The target is an IRG-type G domain-containing protein from Galeoidea, possibly a single domain of it: MGSWTSSTKADSVCVAVIGPPAAGKSSLINALLGNENQKPVQNPPTKFTHPKYPNVTIWEFHSVCSMGSDMNQYDLLIIVSSVDRFAADSVRLAKECQAKGKACYFVRTKIDSDVQKFQATITSIRQLDRFLEEIASSCSDSLAQEDVQSSSIFLVCNTNTESYNFPLFRDTIEEKIRELNKYGWIWSPILYLCVCIVSHGDHFENHVKFFRAGVSDC

The starting binder is a nanobody (VHH) of 125 residues: QVQLQESGGGLVQAGGSLRLSCAASGRGSSPYGTGWFRQAPGKEREFVAAISRTGIFKKYVDSVKGRFTISRDNSKNTVYLEMNSLKPEDTAVYYCGAARSFSDDVDDPEAYDYWGQGTQVTVSS

Predicted complex (target, then binder):
């Protein structure tokens, strides 16, 4: 589509969440967005809108083939699995996205089920730490065998968003969305104000907290 | 075999903020958790905060709870210590150390196999 000149990229952010049925995609998205809607979700593909950023859209897919032919429309890819190995077509898509410089994240859901399965042998925080590290390493090793260089594998339990890696996952995604969702007002007024602060010095600390480097109109 | 490099220290006024980084490199650096310790002149090295390799487990000394936040970015093999509401008593050389596992003993320096060279944090009145 010859609409790259329309700046729709600068005005919208499209996120794709991919994983097989029952991998926990809908519950992950709802937990991430803080939605009170915990009702059964529709069969994918399903669209979610971000409650804080109205120009951010999240799409849920069961597989790569259900995403259609235009992969360029997605700015961010989240690949979900409830086991230590991610679907082969999804890993191949992640490799393509990484080659194009797009962010790809891997989420291993239902980690509470794994912990529960071995709860008789996990009796200390040291043992739990090693158990979770083994799962993370298993995921990472299987991706490395496919030449996917990612250490952004998040171990989550969607029903306990304050445990495991969910807080880190949430913070990582929110920061990436803010990076992708840059507005001209953020650039223009903040940059101008920062120049004035450097000249006067007195307001440097206060405005450094609002300053965010980067080019929003590429 | 594991090398740790701290950065981000400096001079700041009371009430200010700093962000320390601990970058790990070398063979086998991935399997370690990270602890931050600090040493003021004439004092023993004291525990500040620790984070497990997965980032799932964290511990803080009581005096920094609510002011300091430990985090990690495994894609960069880096651990961060975000220090807010700094006080003159926070003045010290800050060291990061690497420990094989997260346990109740992460506040003990003997639990750490490797150490960085330290970064100076100075909080003026």
């Amino acid at each position: 589509m010859g609409s790259w000149t329309s700046s729709t990229k600068a005005d919208s952010v499209c996120v794709a969440v991919i994983g097989p049925p029952a991998a926990g995609k809908s519950s992950l998205i709802n937990a991430l967005l803080g939605n009170e809607n915990q009702k059964p979700v529709q069969n994918p593909p399903t669209k979610f809108t971000h409650p804080k950023y109205p120009n951010v859209t999240i799409w849920e897919f069961h597989s790569v083939c259900s995403m259609g032919s235009d992969m360029n429309q997605y700015d961010l890819l989240i690949i979900v699995s409830s086991v230590d190995r991610f679907a082969a077509d999804s890993v191949r898509l992640a490799k393509e996205c990484q080659a194009k410089g797009k962010a790809c994240y891997f989420v291993r859901t239902k980690i509470d089920s794994d912990v529960q399965k071995f709860q008789a042998t996990i009796t200390s925080i040291r043992q739990l730490d090693r158990f979770l590290e083994e799962i993370a390493s298993s995921c990472s090793d299987s991706l490395a065998q496919e030449d996917v260089q990612s250490s952004s594998i998040f171990l989550v339990c969607n029903t306990n968003t304050e445990s495991y890696n969910f807080p880190l996952f949430r913070d990582t995604i929110e920061e990436k969305i803010r990076e992708l969702n840059k507005y001209g007002w953020i650039w223009s007024p903040i940059l101008y104000l920062c120049v004035c602060i450097v000249s006067h010095g007195d307001h440097f600390e206060n405005h450094v907290k609002f300053f965010r480097a980067g080019v929003s109109d590429c | 075999q594991v090398q740790l490099q701290e950065s981000g220290g400096g001079l700041v006024q009371a009430g200010g903020s700093l962000r320390l980084s601990c970058a790990a490199s070398g063979r086998g650096s991935s399997p370690y958790g990270t602890g931050w310790f600090r040493q003021a002149p004439g004092k023993e090295r004291e525990f500040v905060a620790a984070i497990s390799r997965t980032g799932i487990f964290k511990k803080y000394v009581d005096s920094v709870k609510g002011r300091f936040t430990i985090s990690r970015d495994n894609s960069k093999n880096t651990v961060y210590l975000e220090m807010n509401s700094l006080k003159p008593e926070d003045t010290a050389v800050y060291y990061c150390g690497a420990a094989r596992s997260f346990s109740d003993d992460v506040d003990d320096p003997e639990a750490y196999d490797y150490w960085g060279q330290g970064t100076q944090v100075t909080v003026s009145s």

Numbering is sequential along each chain rather than by an antibody scheme. Residues named here belong to the target from 124 upward and otherwise to the binder. All complexes are modelled, so structures and binding outcomes alike are predictions rather than measurements.

The site is mostly helical, with hydrophobic target residues (Ile125, Leu128, Leu132) among charged ones (Arg126, Asp129, Arg130, Glu133), beside a loop bearing Tyr164 and Asn165. The binder's CDR2 spans helix and loop, while CDR3 meets Ile125, Arg126 and Asp129.

## Trial 1: I56G+F57V+R100Y

Binder Ile56 rests against target Leu132, Tyr164 and Asn165, Phe57 covers Ile125, Leu128, Asp129 and Leu132, and Arg100 grazes Arg130. With I56G+F57V+R100Y, predicted binding comes out far weaker than for the starting design. No reliable pose emerges. Shrinking two adjacent hydrophobic side chains probably removes much of the CDR2 packing, although no change is tested alone.

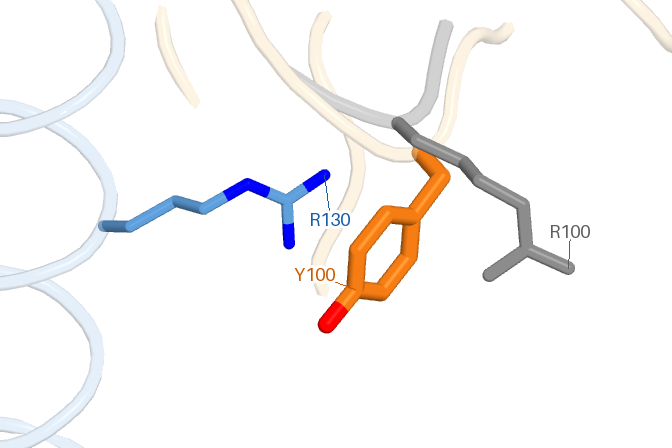
R100Y laid onto the earlier pose near target Arg130, with the old side chain gray, the new one orange and the target blue. In every panel, a dashed line is a polar contact in that particular model; some don't hold up in repeat predictions, and the text doesn't count them.

## Trial 2: R100L+S101G

Binder Ser101 hydrogen-bonds to target Arg126, while Arg100 only brushes Arg130. Modelled binding by the R100L+S101G variant trails that of the starting design. Neither new residue holds a contact, and binder Asn74 loses its backbone hydrogen bond to Ser151. Phe102 gains packing against Arg126 and Arg130, and Asp104 a salt bridge to Arg126, but these apparently fail to offset the lost bonds or the flexibility of glycine.

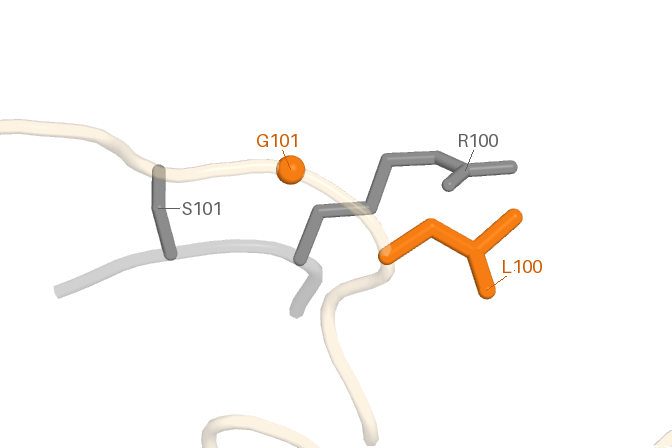
R100L+S101G, with the old binder laid onto the new pose and no target residue near enough to draw.

## Trial 3: R53G+F57N+S101D

Binder Arg53 lies against target Glu133, Phe57 covers the hydrophobic side of the helix, and Ser101 bonds to Arg126. The R53G+F57N+S101D variant is predicted to perform far worse than the starting design. It cannot be placed with confidence. Polar asparagine is plausibly a poor partner for the target's leucines, but the effects of the three changes cannot be separated.

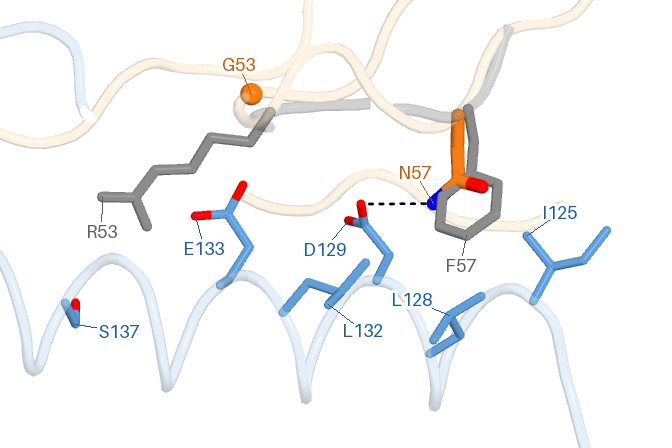
R53G+F57N with target Ile125, Leu128, Asp129, Leu132, Glu133 and Ser137.

## Trial 4: F102R+S103T

Binder Phe102 contacts target Ile125 and Asp129, making a backbone hydrogen bond to the latter, and Ser103 touches and hydrogen-bonds to Arg126. Introducing F102R+S103T greatly decreases computed affinity relative to the starting design. The binding mode becomes uncertain. Arginine might pair with Asp129, but it replaces a hydrophobic ring with positive charge near two target arginines, which may cost more.

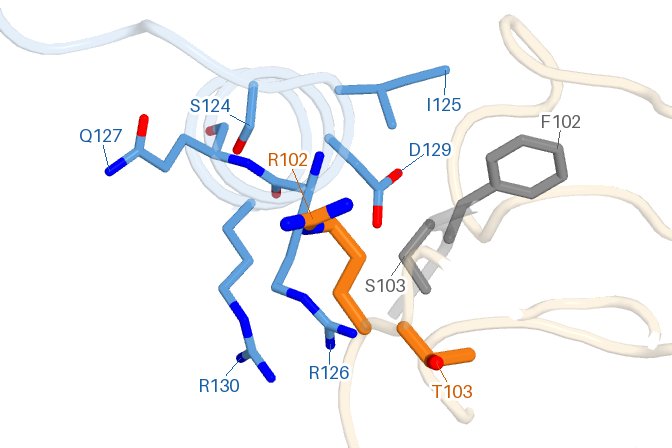
F102R+S103T laid onto the earlier pose, with target residues including Ile125, Arg126, Asp129 and Arg130.

## Trial 5: T54Y+F102D

Binder Thr54 sits against target Leu132 and Glu133, with a backbone hydrogen bond to Asn165, while Phe102 lies over Ile125 and Asp129. Compared with the starting design, the binder carrying T54Y+F102D shows a large loss of predicted affinity. No dependable complex is obtained. Tyrosine may be too bulky for the threonine's place, and aspartate would give up hydrophobic contact while facing the like-charged Asp129.

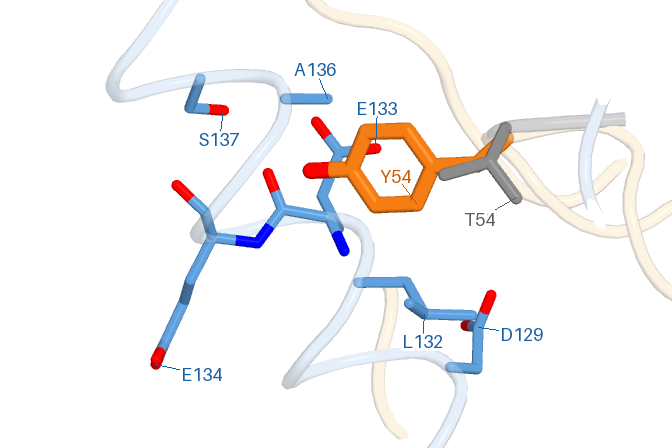
T54Y laid onto the earlier pose, with target residues including Leu132, Glu133 and Ala136.

## Trial 6: F57L+A99G

Binder Phe57 contacts target Ile125, Leu128, Asp129 and Leu132, whereas Ala99 has no lasting contact. With F57L+A99G, modelled binding comes out stronger than for the starting design, and both changes are carried forward. Leu57 reaches the same four residues, so an aromatic ring appears unnecessary. Binder Ile56 additionally meets Leu155, and Asn74 loses its bond to Ser151. Leucine may let CDR2 settle more closely, though Gly99 could also act through the shape of CDR3.

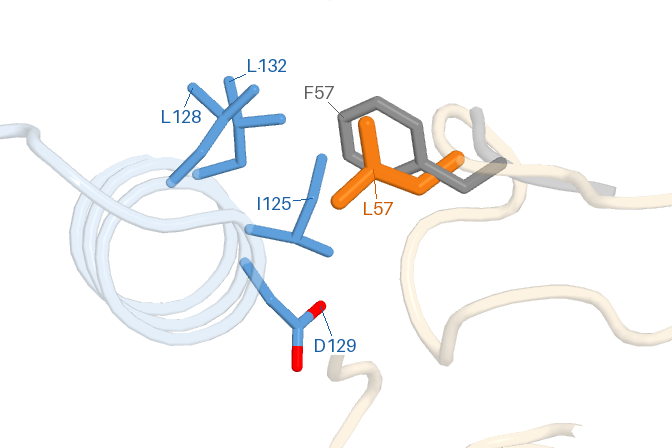
F57L with target Ile125, Leu128, Asp129 and Leu132.

## Trial 7: S52I+R53K

Binder Ser52 is just within reach of target Asp129, and Arg53 leans on Glu133. Predicted binding by the S52I+R53K variant falls far behind that of the best design so far. There is no trustworthy pose to explain why. Isoleucine may crowd the charged Asp129, or lysine may fail to reproduce the arginine's contact despite keeping its charge.

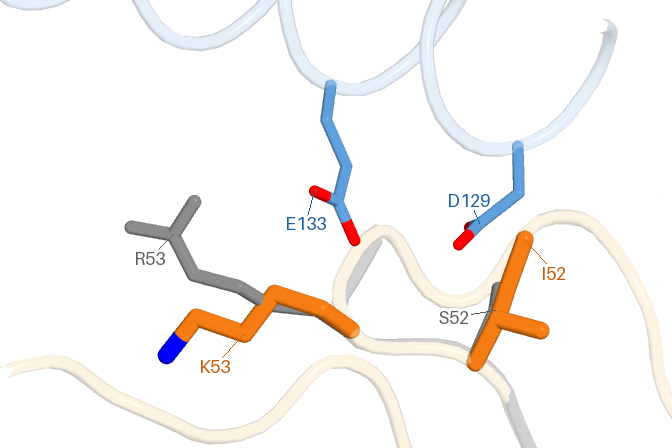
S52I+R53K laid onto the earlier pose, with target Asp129 and Glu133.

## Trial 8: G55Q+S101D+A111E

Binder Gly55 grazes target Asn165, Ser101 hydrogen-bonds to Arg126, and Ala111 makes no consistent contact. The G55Q+S101D+A111E variant is predicted to perform better than the best design so far, and all three changes are kept.

Gln55 now rests on target Leu168. Asp101 lies against Arg126 and forms salt bridges with it and Arg130, while Glu111 also pairs with Arg126. Matching these arginines with acids probably outweighs both the nearness of Asp101 to target Asp129 and the loss of Leu57's contact with Leu128. S101D was also part of trial 3, which suggests that the accompanying changes caused that loss.

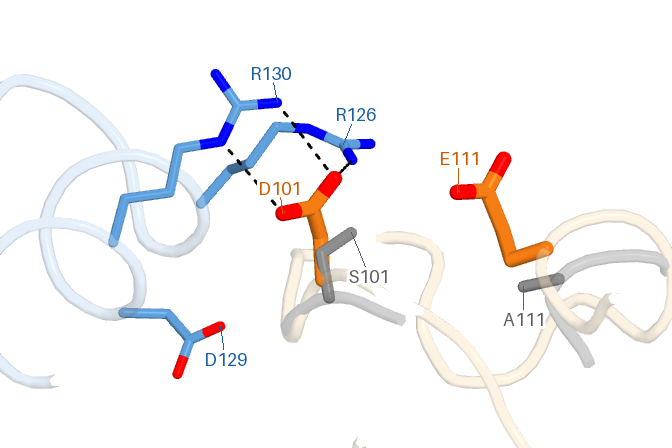
S101D+A111E with target Arg126, Asp129 and Arg130.

## Trial 9: I56L+R100F+S103K

Binder Ile56 nestles among target Leu132, Leu155, Tyr164 and Asn165, Ser103 bonds to Arg126, and Arg100 now has no stable target partner. Introducing I56L+R100F+S103K sharply lowers expected affinity relative to the best design so far. The variant finds no convincing position. Lysine is likely to be repelled by Arg126, and the different branching of leucine may fit less well at position 56.

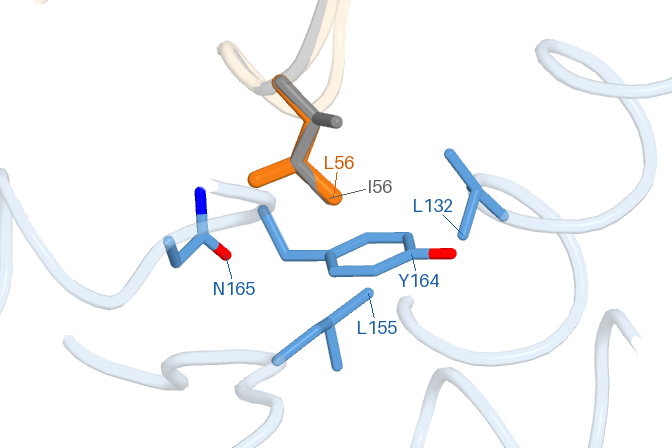
I56L laid onto the earlier pose, with target Leu132, Leu155, Tyr164 and Asn165.

## Trial 10: D101Y+D104L

Binder Asp101 bridges target Arg126 and Arg130, and Asp104 lightly touches Ile125. In comparison to the best design so far, the binder carrying D101Y+D104L shows a loss of computed affinity. Tyr101 lies against both arginines and Leu104 against Ile125, but the salt bridges from position 101 disappear, as does Ser103's hydrogen bond to Arg126. Added packing seems a poor substitute for charge pairing here.

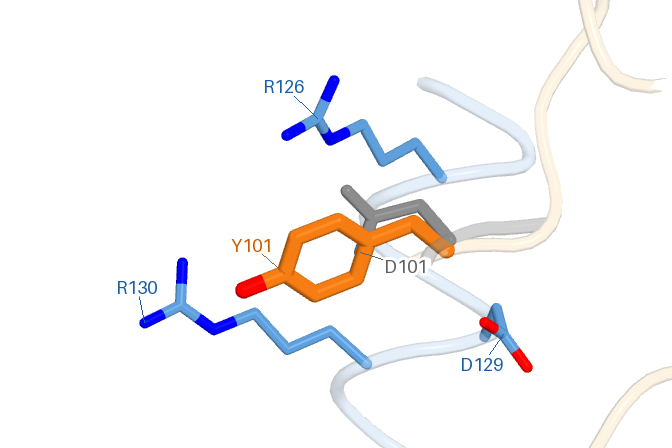
D101Y with target Arg126, Asp129 and Arg130.

## Trial 11: S52K+D101N

Binder Ser52 sits at the edge of target Asp129, while Asp101 pairs with Arg126 and Arg130. With S52K+D101N, predicted binding comes out far weaker than for the best design so far. The pose is unresolved. Asparagine keeps the shape of aspartate but cannot form salt bridges. Lysine, like isoleucine earlier, may also be too large for position 52, even with an acid nearby.

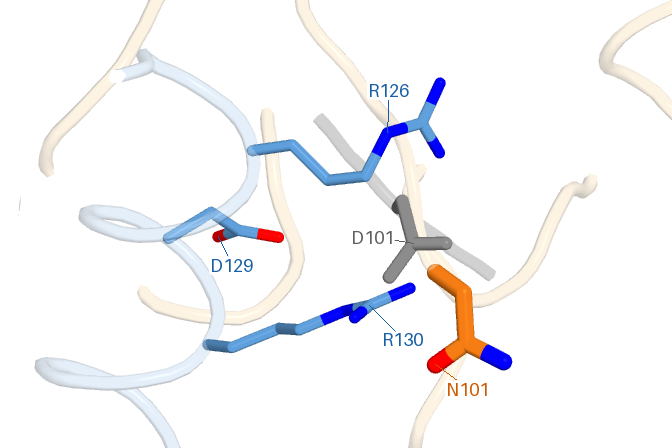
D101N laid onto the earlier pose, with target Arg126, Asp129 and Arg130.

## Trial 12: L57V+F102M

Binder Leu57 by now rests on target Asp129, and Phe102 on both Ile125 and Asp129. Modelled binding by the L57V+F102M variant trails that of the best design so far by a wide margin.

The contacts explain this poorly. Val57 touches Leu128 and Asp129, Met102 keeps the phenylalanine's partners and backbone bond, and binder Asp104 gains hydrogen bonds to the target backbone. Asp101 and Ser103 do lose their packing against Arg126, so the ring may help to seat CDR3, although valine could also be responsible.

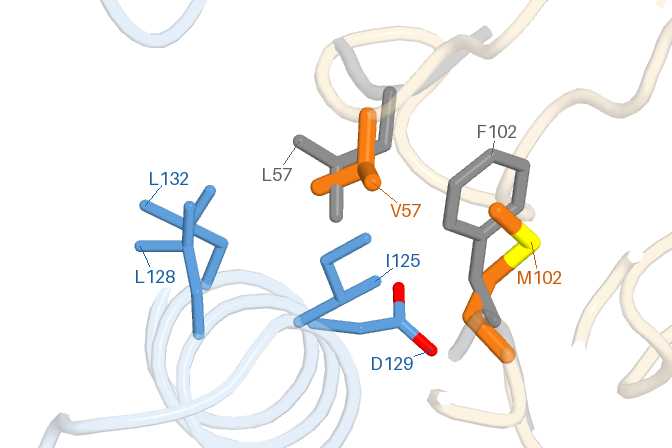
L57V+F102M with target Ile125, Leu128, Asp129 and Leu132.

## Trial 13: Y32R+G33L

Neither Tyr32 nor Gly33, in the binder's CDR1, keeps a contact with the target. The Y32R+G33L variant is predicted to perform better than the best design so far, and both changes are carried forward.

Arg32 reaches target Glu133, though it also approaches the like-charged Arg130. Binder Arg53 gives up its packing against Glu133 but has a salt bridge to it, and Asp104 settles against Ile125. The gain may come from the new CDR1 contact, or indirectly from Leu33, which does not engage the target but could stiffen the loop.

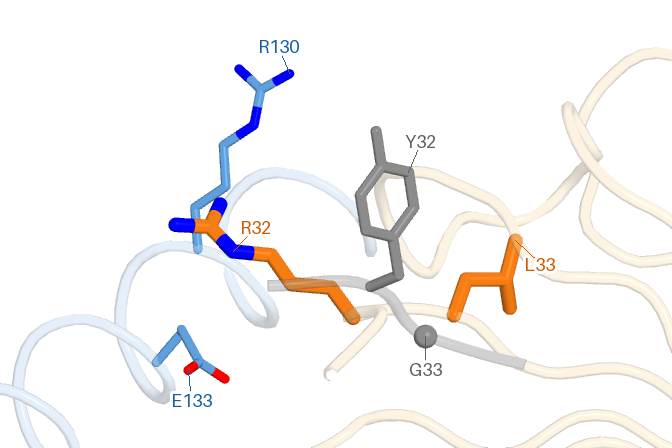
Y32R+G33L with target Arg130 and Glu133.

## Trial 14: T54W+D101E+D104K

Binder Thr54 contacts target Leu132, Glu133 and Asn165, Asp101 pairs with Arg126 and Arg130, and Asp104 touches Ile125. Introducing T54W+D101E+D104K greatly decreases predicted affinity relative to the best design so far.

The binder shifts. Trp54 spreads over Glu133, Ala136, Ser140 and Ile153 and hydrogen-bonds to Ser137, but Glu101 holds no contact and Lys104 only grazes Arg126. Despite new contacts from binder Arg32 and Ser52, Arg53 loses its salt bridge and Ile56 leaves Tyr164. The bulky tryptophan may displace the binder, and positive charge near Arg126 may add to the cost.

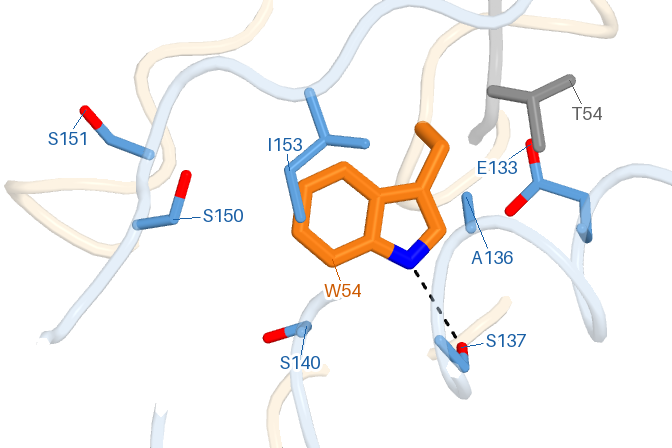
T54W with target residues including Glu133, Ala136, Ser137, Ser140 and Ile153.

## The resulting design

The best design overall comes from trial 13 and carries Y32R+G33L+G55Q+F57L+A99G+S101D+A111E. Its interface is modelled with confidence, and it is predicted to bind far better than the starting design.

Its sequence is: QVQLQESGGGLVQAGGSLRLSCAASGRGSSPRLTGWFRQAPGKEREFVAAISRTQILKKYVDSVKGRFTISRDNSKNTVYLEMNSLKPEDTAVYYCGAGRDFSDDVDDPEEYDYWGQGTQVTVSS

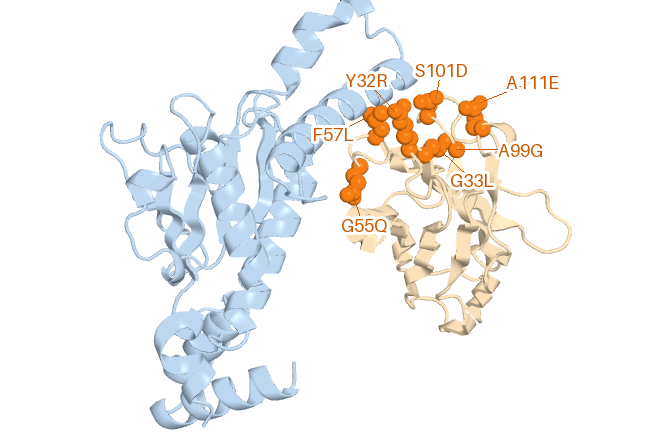
The whole final complex, with the target pale blue, the binder pale orange and side chains that differ from the start as orange spheres.

Because every trial combines changes, preferences at single positions remain inferences. The predictions favor acidic binder residues opposite target Arg126 and Arg130, namely aspartate at 101 and glutamate at 111, with Ser103 alongside, and arginines at 32 and 53 opposite target Glu133. They also favor hydrophobic side chains along the helix: phenylalanine at 102 over Ile125, leucine or phenylalanine at 57, and isoleucine at 56 against Leu132, Leu155 and Tyr164. Glutamine at 55 extends the interface to target Leu168, while compact Ser52 and Thr54 appear to suit the space available.

The predictions weigh against designs that enlarge binder positions 52 or 54, shrink 56, put valine or asparagine at 57, replace Phe102 or Asp101, or bring lysine to 103 or 104 near target Arg126. They favor preserving the charge pairs and the existing hydrophobic fit over adding contacts at their expense.